# HicB-like antitoxin (Chloroflexota): antibody interface notes

Target, a HicB-like antitoxin domain-containing protein: MDRMAVATGLKYPAIIDGELGGYGVIIPDIPGVCGAMGDTVDEALTNAEEVLKIFVELIEADGGVVPPPSDPATLELEPGEMIAYVPLRVTAPTA

Starting binder, an antibody Fv numbered sequentially along each chain: VH: EVQLVESGGGLVQPGGSLRLSCAASGYLSSRDSINWVRQAPGKGLEWVGWIYVGTGFTTYAADFKRRFTFSLDTSKSTAYLQMNSLRAEDTAVYYCAKRRNRPRHPSGAFYVWGQGTLVTVSS VL: DIQLTQSPSSLSASVGDRVTITCSASQDVIATYNWYQQKPGKAPKVLIYFTSHLASGVPSRFSGSGSGTDFTLTISSLQPEDFATYYCQQGYVIFVTFGQGTKVEIK

Computed backbone of the complex, before any changes:
Amino acid sequence: MDRMAVATGLKYPAIIDGELGGYGVIIPDIPGVCGAMGDTVDEALTNAEEVLKIFVELIEADGGVVPPPSDPATLELEPGEMIAYVPLRVTAPTA
Amino acid sequence: EVQLVESGGGLVQPGGSLRLSCAASGYLSSRDSINWVRQAPGKGLEWVGWIYVGTGFTTYAADFKRRFTFSLDTSKSTAYLQMNSLRAEDTAVYYCAKRRNRPRHPSGAFYVWGQGTLVTVSS
Amino acid sequence: DIQLTQSPSSLSASVGDRVTITCSASQDVIATYNWYQQKPGKAPKVLIYFTSHLASGVPSRFSGSGSGTDFTLTISSLQPEDFATYYCQQGYVIFVTFGQGTKVEIK
């Protein structure tokens, strides 16, 4: 049960591509293919926020270290791709 | 589309070591990962792990963490799988596969596969 | 780790039949399921990605659906070239898991 997502102050650069009715987002700093799709840019980014939270929580549960957000200027973009940001939120710690 | 070719398979005794190569036909993007998947004769697909081209970050399935090591030589567009302390149950065809890391295909599907290289571990 | 269990492990069907293969995850996952076809002696080929999206060049008789822990691959009208083994795969998380496979035999 995900009762409460808490802002961490971190945001990850994300790469968007697509068109009306079919946008995709990936977060290249996160191991695996951390990303999502949506009919609109806002929907895709909202879905990507939830996926990012899940990936980070799973990496940490496995004892891994989540890479920090990179400078988006270092990302290799393909034609038609755009940069956005996805904030990292986590489930509130339990005592 | 980039093609992948595995090589380095062969017959090896239990306890031995072998290094497999996965040569790409072109540029490997910093957003690509090279995945290793094996298949024992008559059995299903088993993921071994992956290496991320951009950072060299590696992830291994639990059964392989101690004995298998991935590496990259980006100047040769080639990934390597070093296998140590080999056992009979490691006998399999070893594939390398490239994941599509693009916004339009965010699912982590393996779109490009090599043809595989056979490793036989037998005394 | 997430386990993927395919059902059935094998089946026989006639040309023209509707075939359904299921894949169940041991935990609720985001819709990150992919489906592969593998013919003897060949590398696997992606059919379906992200639960329901048809890969390029795959005939429209193939479709995928599902949510939560339960996902299906459907072949609406089985053809002779569909004789193969089919695998589901969860690959969005840092660990990748394949189902054990479903062998489809044409009678």
């Amino acid at each position: 049960m995900d009762r409460m997502a808490v802002a961490t102050g971190l945001k990850y650069p994300a790469i968007i591509d697509g068109e009306l009715g079919g946008y995709g987002v990936i977060i290249p700093d996160i191991p695996g293919v951390c990303g999502a799709m949506g009919d609109t840019v806002d929907e895709a980014l909202t879905n990507a926020e939830e996926v990012l939270k899940i990936f980070v929580e799973l990496i940490e549960a496995d004892g891994g270290v989540v890479p920090p957000p990179s400078d988006p200027a270092t990302l290799e973009l393909e034609p038609g791709e755009m940069i956005a940001y996805v904030p990292l939120r986590v489930t509130a710690p339990t005592a | 589309e980039v093609q992948l070719v595995e090589s380095g398979g062969g017959l090896v005794q239990p306890g031995g070591s072998l290094r497999l190569s996965c040569a790409a036909s072109g540029y490997l993007s910093s957003r690509d990962s090279i995945n290793w998947v094996r298949q024992a004769p008559g059995k299903g697909l088993e993921w071994v792990g992956w290496i991320y081209v951009g950072t060299g970050f590696t992830t291994y399935a639990a059964d392989f963490k101690r004995r298998f090591t991935f590496s990259l030589d980006t100047s040769k567009s080639t990934a390597y799988l070093q296998m140590n302390s080999l056992r009979a149950e490691d006998t399999a065809v070893y594939y390398c596969a490239k994941r599509r890391n693009r916004p339009r295909h965010p699912s982590g599907a393996f779109y490009v596969w090599g043809q595989g290289t056979l490793v036989t571990v037998s005394s | 780790d997430i386990q993927l269990t395919q059902s059935p492990s094998s089946l026989s069907a006639s040309v023209g039949d509707r075939v359904t293969i299921t894949c169940s995850a041991s935990q609720d996952v985001i819709a990150t399921y992919n489906w592969y076809q593998q013919k003897p002696g060949k590398a696997p080929k992606v059919l379906i990605y992200f639960t329901s999206h048809l890969a390029s060049g795959v005939p429209s008789r193939f479709s995928g659906s599902g949510s939560g822990t339960d996902f299906t691959l459907t072949i609406s009208s089985l053809q002779p070239e569909d004789f193969a083994t089919y695998y589901c795969q969860q690959g969005y998380v840092i660990f990748v898991t394949f189902g054990q496979g479903t062998k489809v035999e044409i009678k």

The structures and outcomes below are all computed, by predicting each complex and judging its binding interface; nothing here is measured.

## Round 1

Curator note: with heavy-chain p.Ser30Phe and p.Pro106Tyr and light-chain p.His53Gly and p.Phe95Thr in place, the binder is predicted to bind the target about the same, so the incumbent stays. In CDR-H1, Ser30 hydrogen-bonds to the target's Glu76 through both backbone and side chain; Phe30 gives that up and rests against the target's Leu75. In CDR-H3, Tyr106 covers Ile26, Gly35, Ala36 and Met37, where Pro106 covered only Gly35 and Met37. The light-chain positions matter little to the contacts. The new hydrophobic contact may offset the lost polar one.

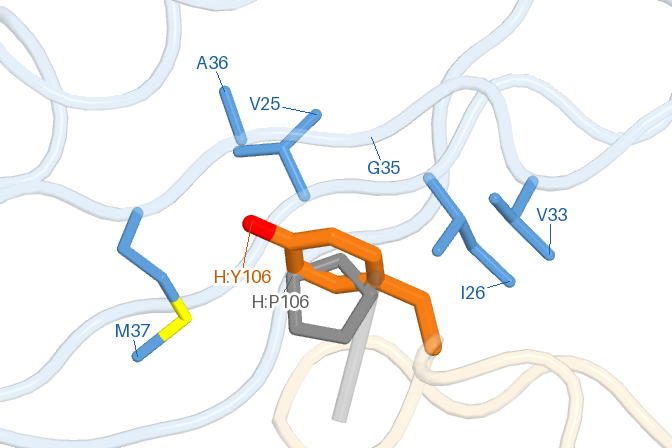
Close-up of heavy-chain p.Pro106Tyr, old side chain gray and new one orange, with target residues including Ile26, Gly35 and Met37 in blue. These views use one predicted model apiece and draw its polar contacts as dashes; the text follows the consensus of the predictions, so the two can differ.

## Round 2

Predicted binding, given heavy-chain p.Tyr52Ile, p.Arg104Lys and p.Pro106Leu and light-chain p.Tyr92Leu, stays level, and the incumbent is kept. The whole pose shifts. Ile52 loses the hydrogen bond Tyr52 made to the backbone of the target's Pro28. Lys104 stays against Asp17 and Gly18, but without the salt bridge Arg104 had to Asp17. Leu106 moves to Ile26, and light-chain Leu92 reaches Val51 and Ile54. CDR-H1 loses three hydrogen-bonding partners for Glu76, while heavy-chain Arg102 gains a salt bridge to Asp17. These gains and losses plausibly cancel.

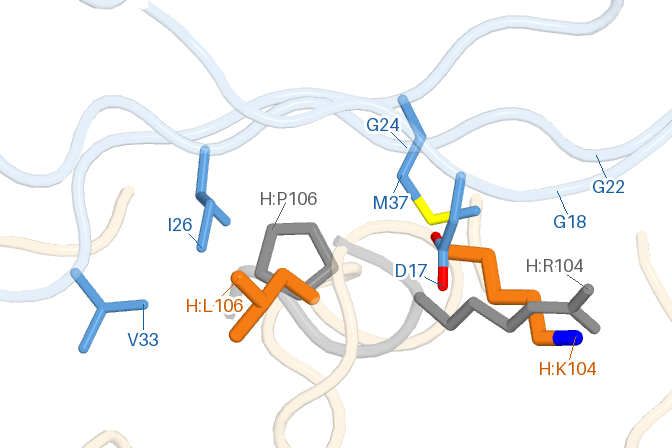
Close-up of heavy-chain p.Pro106Leu and p.Arg104Lys, with target residues including Asp17, Gly18, Ile26 and Met37.

## Round 3

Heavy-chain p.Arg31Gly and p.Arg99Asn have been scored together against the incumbent, and their predicted binding is judged equivalent; neither is carried forward. Arg31, in CDR-H1, lies against the target's Ile15, hydrogen-bonds to the backbone of Glu76 and forms a salt bridge with Glu81. Gly31 does none of this. In CDR-H3, Asn99 loses Arg99's contacts with Gly32 and Val33. Heavy-chain Arg102 now pairs with Glu81, which may make up for the positive charge lost at position 31.

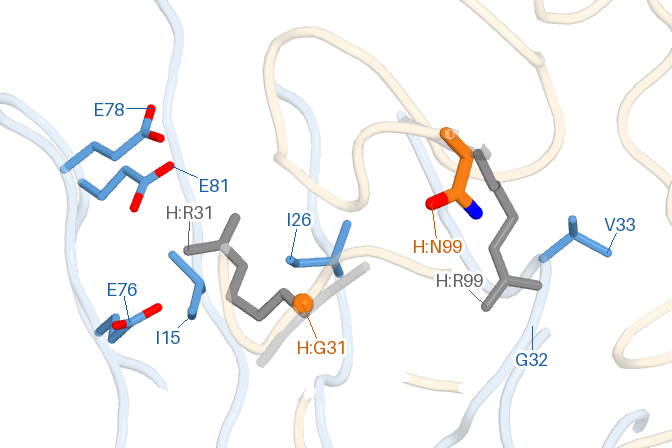
Close-up of heavy-chain p.Arg31Gly and p.Arg99Asn, with target residues including Ile15, Gly32, Glu76 and Glu81.

## Round 4

The binder with heavy-chain p.Tyr27Leu, p.Ser30Gly, p.Arg99Lys and p.Arg102Leu is predicted to match the incumbent, which remains the parent. On paper much is lost: Tyr27 and Ser30 both hydrogen-bond to the target's Glu76, and their replacements make no steady contact. Lys99 only grazes Val33. Leu102 skims past Ile26, Glu78 and Glu81, where Arg102 formed a salt bridge with Glu78. The contacts do not explain why the prediction holds level.

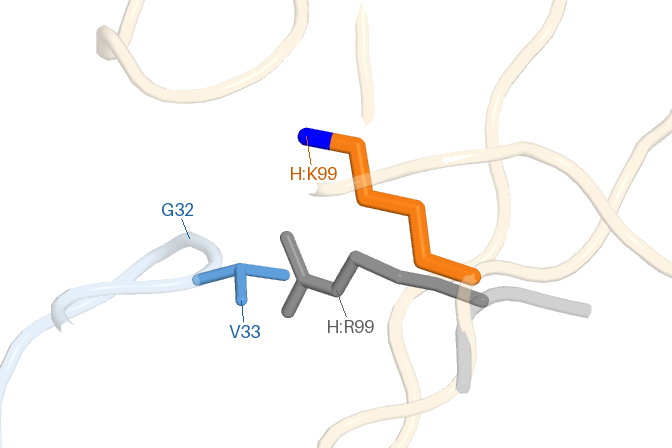
Close-up of heavy-chain p.Arg99Lys, with the target's Gly32 and Val33.

## Round 5

Predicted affinity annotation for heavy-chain p.Ser29Thr, p.Arg99Ile and p.Arg102Gln with light-chain p.Phe95Val: no departure from the incumbent, which stands. Thr29 loses Ser29's hydrogen bond to the target's Glu76, and Ser30's goes too. Ile99 keeps contact with Val33 but not Gly32. Gln102 swaps a salt bridge with Glu78 for a hydrogen bond to the same residue. Light-chain position 95 touches nothing steadily before or after. Glutamine's polarity probably preserves part of what the arginine did.

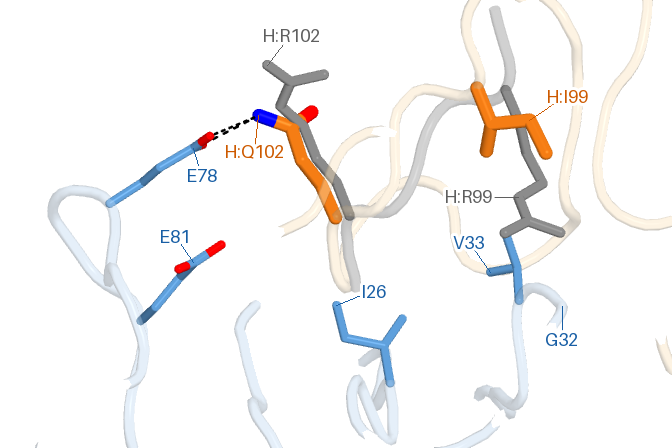
Close-up of heavy-chain p.Arg99Ile and p.Arg102Gln, with target residues including Gly32, Val33, Glu78 and Glu81.

## Round 6

Here is the call for heavy-chain p.Tyr27Thr, p.Tyr52Thr, p.Phe57Glu and p.Pro103Ile: binding is predicted to be down, and the incumbent stays. Thr27 and Thr52 lose hydrogen bonds to the target's Glu76 and to the backbone of Pro28. Phe57, in CDR-H2, sat against Pro31; Glu57 has no steady contact. In CDR-H3, Ile103 still meets Ile15, Asp17 and Ile26 but leaves Ile16, Gly24 and Glu81. A charged side chain is probably a poor stand-in for a ring beside proline, though four substitutions share this result.

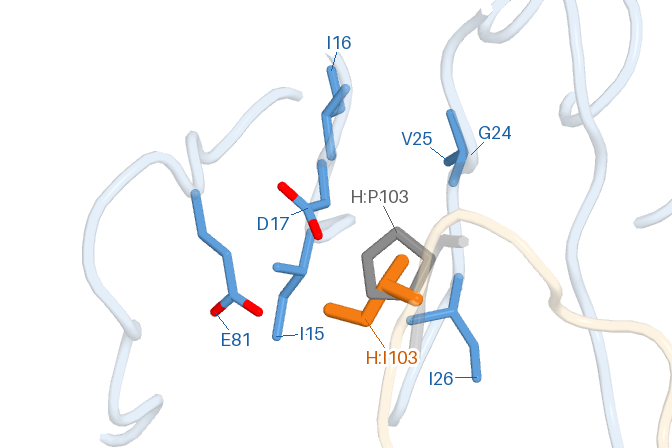
Close-up of heavy-chain p.Pro103Ile, with target residues including Ile15, Ile16, Gly24 and Ile26.

## Round 7

Curator note: with heavy-chain p.Tyr27Pro, p.Tyr52Arg and p.Pro103Leu and light-chain p.Phe50Leu in place, the binder is predicted to bind the target worse, and none is kept. Arg52 preserves the hydrogen bond to the backbone of the target's Pro28. Leu103 holds Ile15, Asp17 and Ile26 but drops Ile16, Gly24 and Glu81. In CDR-L2, Leu50 loses Phe50's contact with Met37, perhaps because it lacks the larger aromatic ring. Hydrogen bonds from CDR-H1 to Glu76 disappear as well, so no single substitution can be blamed.

## Round 8

Predicted binding, given heavy-chain p.Arg100Ser and p.Pro103Gln and light-chain p.Tyr92Trp and p.Val93Phe, drops; the incumbent stands. The pose shifts. In CDR-L3, Trp92 meets the target's Ile54, and Phe93 widens Val93's contact with Leu58 to Val51, Ile54 and Phe55. Heavy-chain Arg31 and Arg104 find new salt bridges with Glu78. Against these gains, Gln103 makes no steady contact where Pro103 touched six residues. A polar glutamine seems ill suited to the isoleucine-rich patch that proline covered.

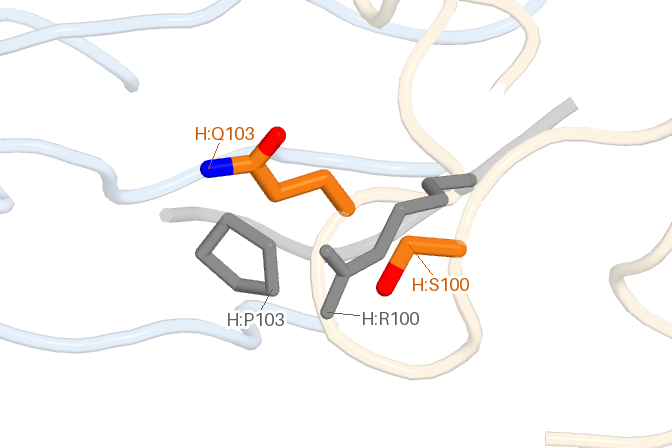
Close-up of heavy-chain p.Pro103Gln and p.Arg100Ser, the old binder laid onto the new pose, with no target residue close enough to be drawn.

## Round 9

Heavy-chain p.Arg31Phe, p.Phe57Trp and p.Arg102Val with light-chain p.Phe95Leu have been scored against the incumbent, and their predicted binding is judged worse; they are dropped. Trp57 keeps the target's Pro31 and adds Ile59. Phe31 moves to Pro28, abandoning the salt bridge with Glu81, and Val102 loses the one with Glu78. Each arginine was replaced in an earlier round that stayed level, but here both go at once, and losing two positive charges beside acidic residues may be costly.

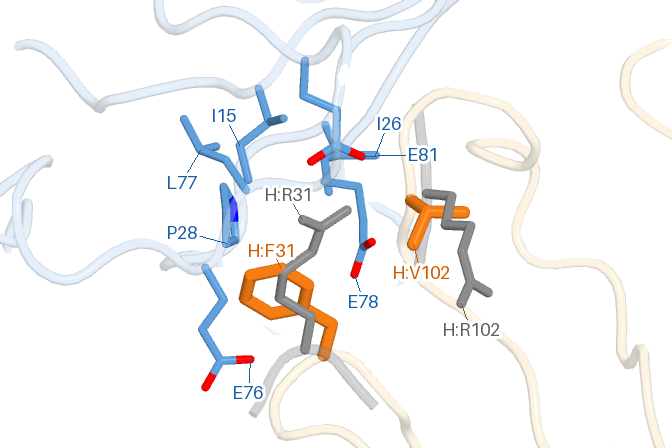
Close-up of heavy-chain p.Arg31Phe and p.Arg102Val, with target residues including Ile15, Pro28, Glu78 and Glu81.

## Round 10

The binder with heavy-chain p.Tyr27Phe, p.Ser33Tyr and p.Ser107Asp and light-chain p.Ile30Val is predicted to outbind the incumbent, and all four substitutions are carried forward. Ser33, in CDR-H1, had no steady contact; Tyr33 lies against the target's Gly32 and hydrogen-bonds to its backbone. The others bring no visible gain: Phe27 loses the hydrogen bond to Glu76, Asp107 touches nothing steadily, and light-chain Val30 lets go of Val51. Tyrosine's combined ring and hydroxyl probably help, though the round does not isolate them.

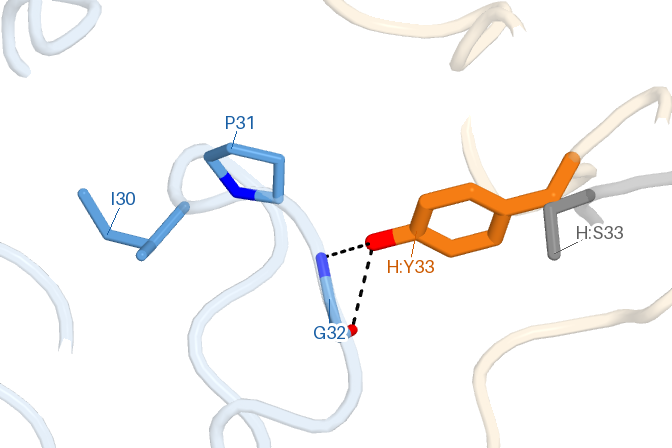
Close-up of heavy-chain p.Ser33Tyr, with the target's Ile30, Pro31 and Gly32.

## Round 11

Predicted affinity annotation for heavy-chain p.Ser30His and p.Pro103Lys: decline from the incumbent, which stays. His30 rests against the target's Glu76, replacing a hydrogen bond from Ser30's backbone. Lys103 has no steady contact, whereas Pro103 touched seven residues from Ile15 to Glu81. Tyr52 and Pro106 pick up new contacts with Pro31 and Gly24, evidently not enough to compensate. Lysine's charge likely sits poorly against the hydrophobic part of this patch.

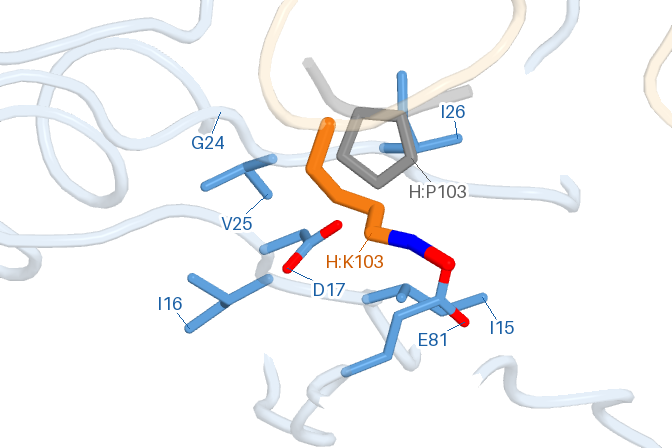
Close-up of heavy-chain p.Pro103Lys, with target residues including Ile15, Ile16, Val25 and Ile26.

## Round 12

Here is the call for heavy-chain p.Arg31Ala, p.Arg100Val, p.Arg102Thr and p.Pro103Gln: binding is predicted to be far down, and the incumbent stands. Before the change, Arg31 pairs with the target's Glu81, Arg100 with Glu78, and Pro103 covers the isoleucine patch. Afterwards the model cannot place the binder reliably, so the new contacts cannot be read. Removing three positive charges that face an acidic stretch may be part of the reason, but the loss of Pro103 is tangled up with it.

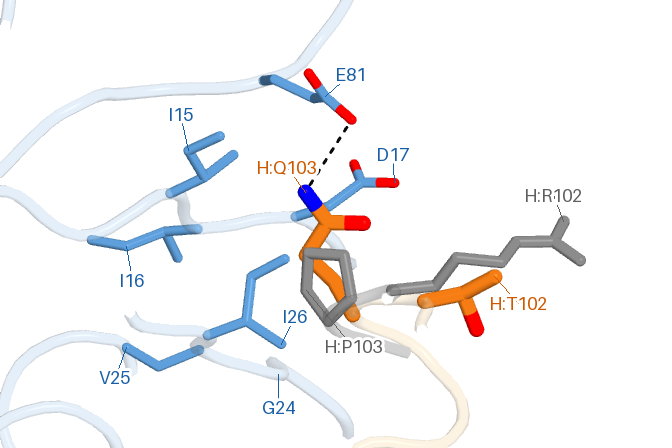
Close-up of heavy-chain p.Pro103Gln and p.Arg102Thr, with target residues including Ile15, Asp17, Ile26 and Glu81.

## Round 13

Curator note: with heavy-chain p.Arg104Asp and p.Pro106Asn in place, the binder is predicted to bind the target better, and both are carried forward. Pro106 only grazed the target's Val33. Asn106 hydrogen-bonds through its side chain to the backbones of Val25 and Val33, pairs backbone to backbone with Gly35, and touches Ile26 and Met37. Asp104 stays against Asp17 and Gly18 despite the like charge. Asparagine's polar side chain plausibly suits exposed backbone, but the two substitutions are not separated.

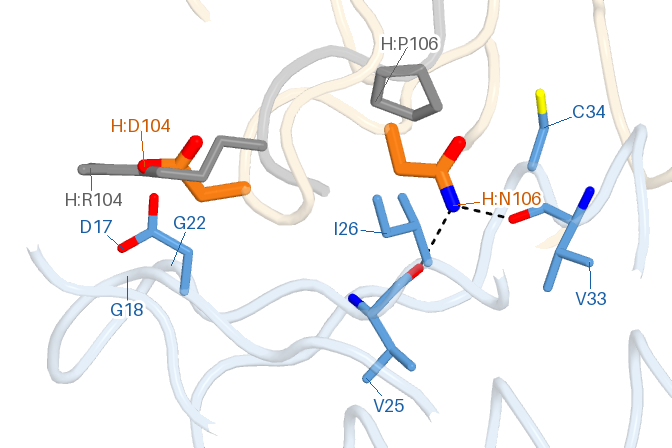
Close-up of heavy-chain p.Pro106Asn and p.Arg104Asp, with target residues including Asp17, Val25, Ile26 and Val33.

## Round 14

Predicted binding, given heavy-chain p.Phe57Met and p.Arg99Leu, stays level, so the incumbent is kept. Phe57 touches the target's Pro31, Phe55 and Ile59; Met57 holds only Pro31. Leu99 makes no steady contact, but Arg99 was merely grazing Cys34. Small gains elsewhere, such as Pro103 reaching Glu81, sit beside small losses, such as Asn106 leaving Met37. Methionine is still hydrophobic, which may be why the change is tolerated.

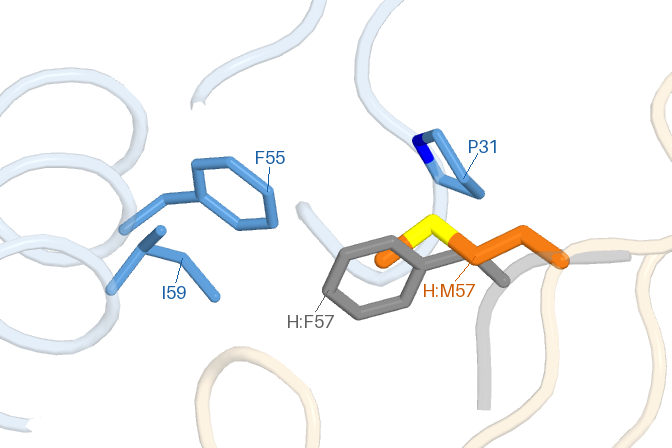
Close-up of heavy-chain p.Phe57Met, with the target's Pro31, Phe55 and Ile59.

## Round 15

Heavy-chain p.Tyr33Ser, p.Asp104Glu and p.Asn106Phe with light-chain p.Phe50Gly have been scored against the incumbent, and their predicted binding is judged worse; none is kept. Ser33 loses everything Tyr33 had at the target's Pro31 and Gly32. Glu104 still lies against Asp17 and Gly18. Phe106 spreads over Ile26 and Gly32 to Gly35 but makes none of Asn106's hydrogen bonds, as expected of a side chain with no polar group. Gly50 leaves Met37 uncovered.

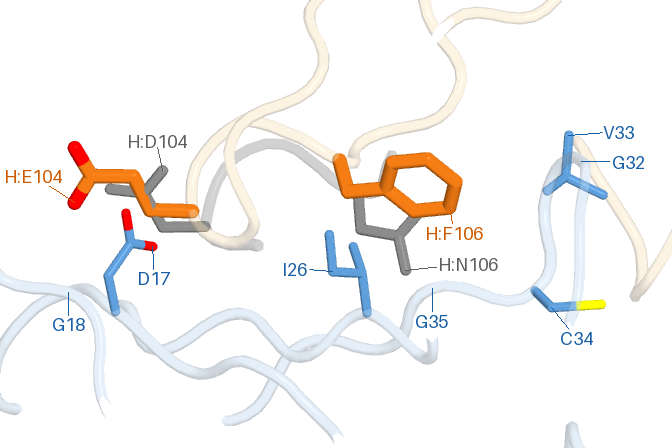
Close-up of heavy-chain p.Asn106Phe and p.Asp104Glu, with target residues including Asp17, Ile26, Val33 and Gly35.

## Round 16

The binder with heavy-chain p.Pro103Ser and p.Asp107Ala and light-chain p.Tyr92Phe and p.Phe95Tyr is predicted to underperform the incumbent, which remains. The pose shifts again. Ser103 only grazes the target's Asp17, where Pro103 covered Ile15 to Asp17 and Gly24 to Ile26. Phe92 keeps Val51 but loses Ile54, Tyr95 loses Leu58, and heavy-chain Arg102 loses its salt bridge with Asp17. Serine is probably too small and polar to fill proline's place.

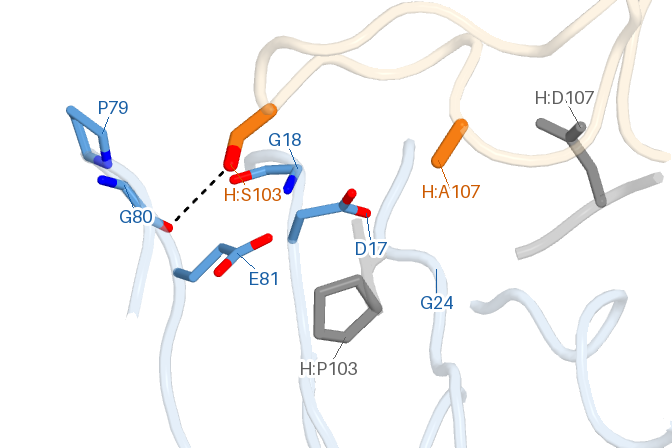
Close-up of heavy-chain p.Pro103Ser and p.Asp107Ala, the old binder laid onto the new pose, with target residues including Asp17, Gly24 and Glu81.

## Round 17

Predicted affinity annotation for heavy-chain p.Phe27Tyr and p.Asp107Ser with light-chain p.Val30Ile and p.Gly91Phe: improvement over the incumbent, and all four are carried forward. The first three restore starting residues. Neither heavy-chain change alters its own contacts. In CDR-L1, Ile30 settles against the target's Asn47, Glu50 and Val51, which Val30 hardly reached; in CDR-L3, Phe91 covers Cys34, which Gly91 only grazed. Added hydrophobic bulk on the light chain is the likely benefit, shared between two positions.

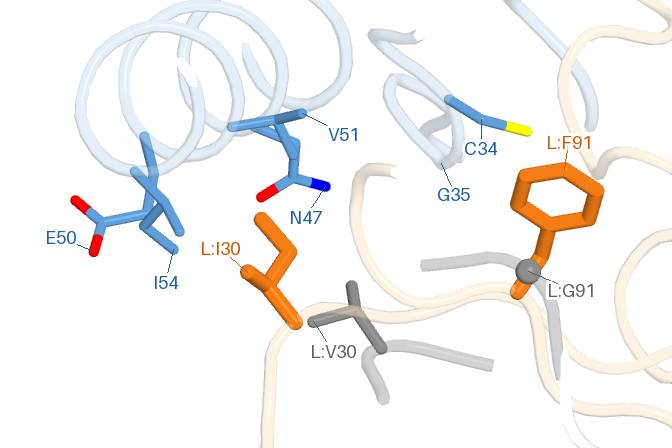
Close-up of light-chain p.Val30Ile and p.Gly91Phe, with target residues including Cys34, Asn47, Glu50 and Val51.

## Round 18

Here is the call for heavy-chain p.Arg31Leu, p.Trp50Tyr, p.Tyr52Leu and p.Asn106Tyr: binding is predicted to be down, and the incumbent stays. Leu31 loses the salt bridge with the target's Glu81. Tyr50 trades Trp50's contact with Pro31 and Gly32 for a hydrogen bond to Gly32's backbone, and Leu52 still meets Pro31. Tyr106 touches Gly24 and Met37 but loses Asn106's hydrogen bonds. Leucine cannot replace arginine's charge, which may contribute.

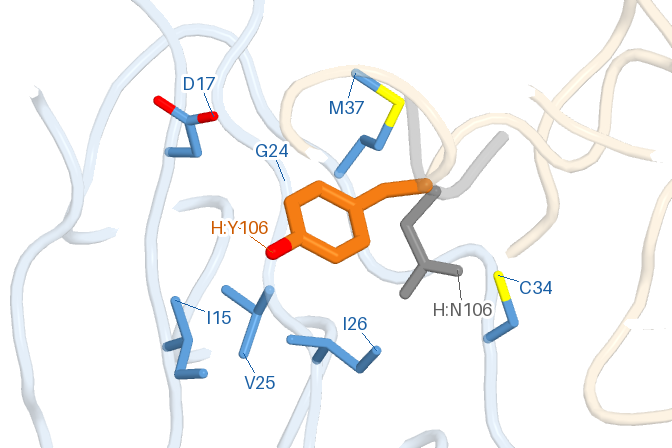
Close-up of heavy-chain p.Asn106Tyr, with target residues including Gly24, Val25, Ile26 and Met37.

## The final design

The best design overall is the one from Round 17, predicted to bind far better than the start. It differs by heavy-chain p.Ser33Tyr, p.Arg104Asp and p.Pro106Asn and light-chain p.Gly91Phe.

Final sequence: VH: EVQLVESGGGLVQPGGSLRLSCAASGYLSSRDYINWVRQAPGKGLEWVGWIYVGTGFTTYAADFKRRFTFSLDTSKSTAYLQMNSLRAEDTAVYYCAKRRNRPDHNSGAFYVWGQGTLVTVSS VL: DIQLTQSPSSLSASVGDRVTITCSASQDVIATYNWYQQKPGKAPKVLIYFTSHLASGVPSRFSGSGSGTDFTLTISSLQPEDFATYYCQQFYVIFVTFGQGTKVEIK

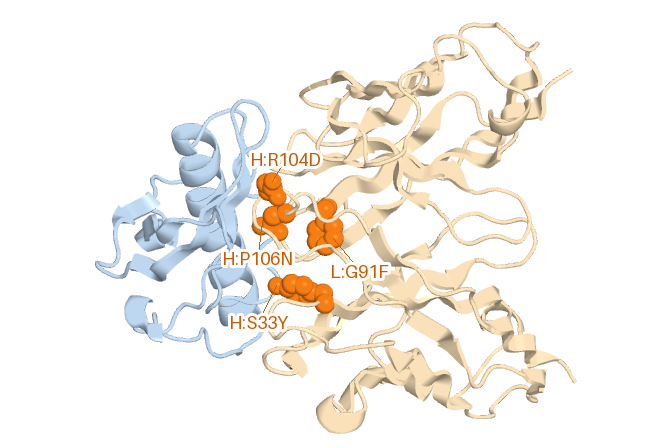
The whole final complex, target pale blue and binder pale orange, with side chains that differ from the start as orange spheres.

## What this target wants from a binder

The predictions favor a compact hydrophobic residue at heavy-chain 103, against the target's Ile15, Ile16 and Ile26. Proline serves best: isoleucine, leucine, serine, lysine and glutamine all came in rounds that fell, always with company. Polar or charged replacements there are best avoided.

At heavy-chain 106, favor asparagine, whose side chain can bond to the backbones of Val25 and Val33. At 33, favor tyrosine for Gly32. At 57, keep a hydrophobic side chain near Pro31; methionine held level, while glutamate lost the contact.

The target's Asp17, Glu78 and Glu81 favor arginine at heavy-chain 31 and 102. Losing one was sometimes tolerated; both rounds that removed the two together fell. Position 99 is forgiving. Aspartate at 104 arrived with Asn106, and its own value is unresolved, since it sits near Asp17.

On the light chain, favor hydrophobic side chains: isoleucine at 30 for Val51, phenylalanine at 50 for Met37 and at 91 for Cys34. Most rounds changed several residues at once, so these remain leanings, not isolated effects.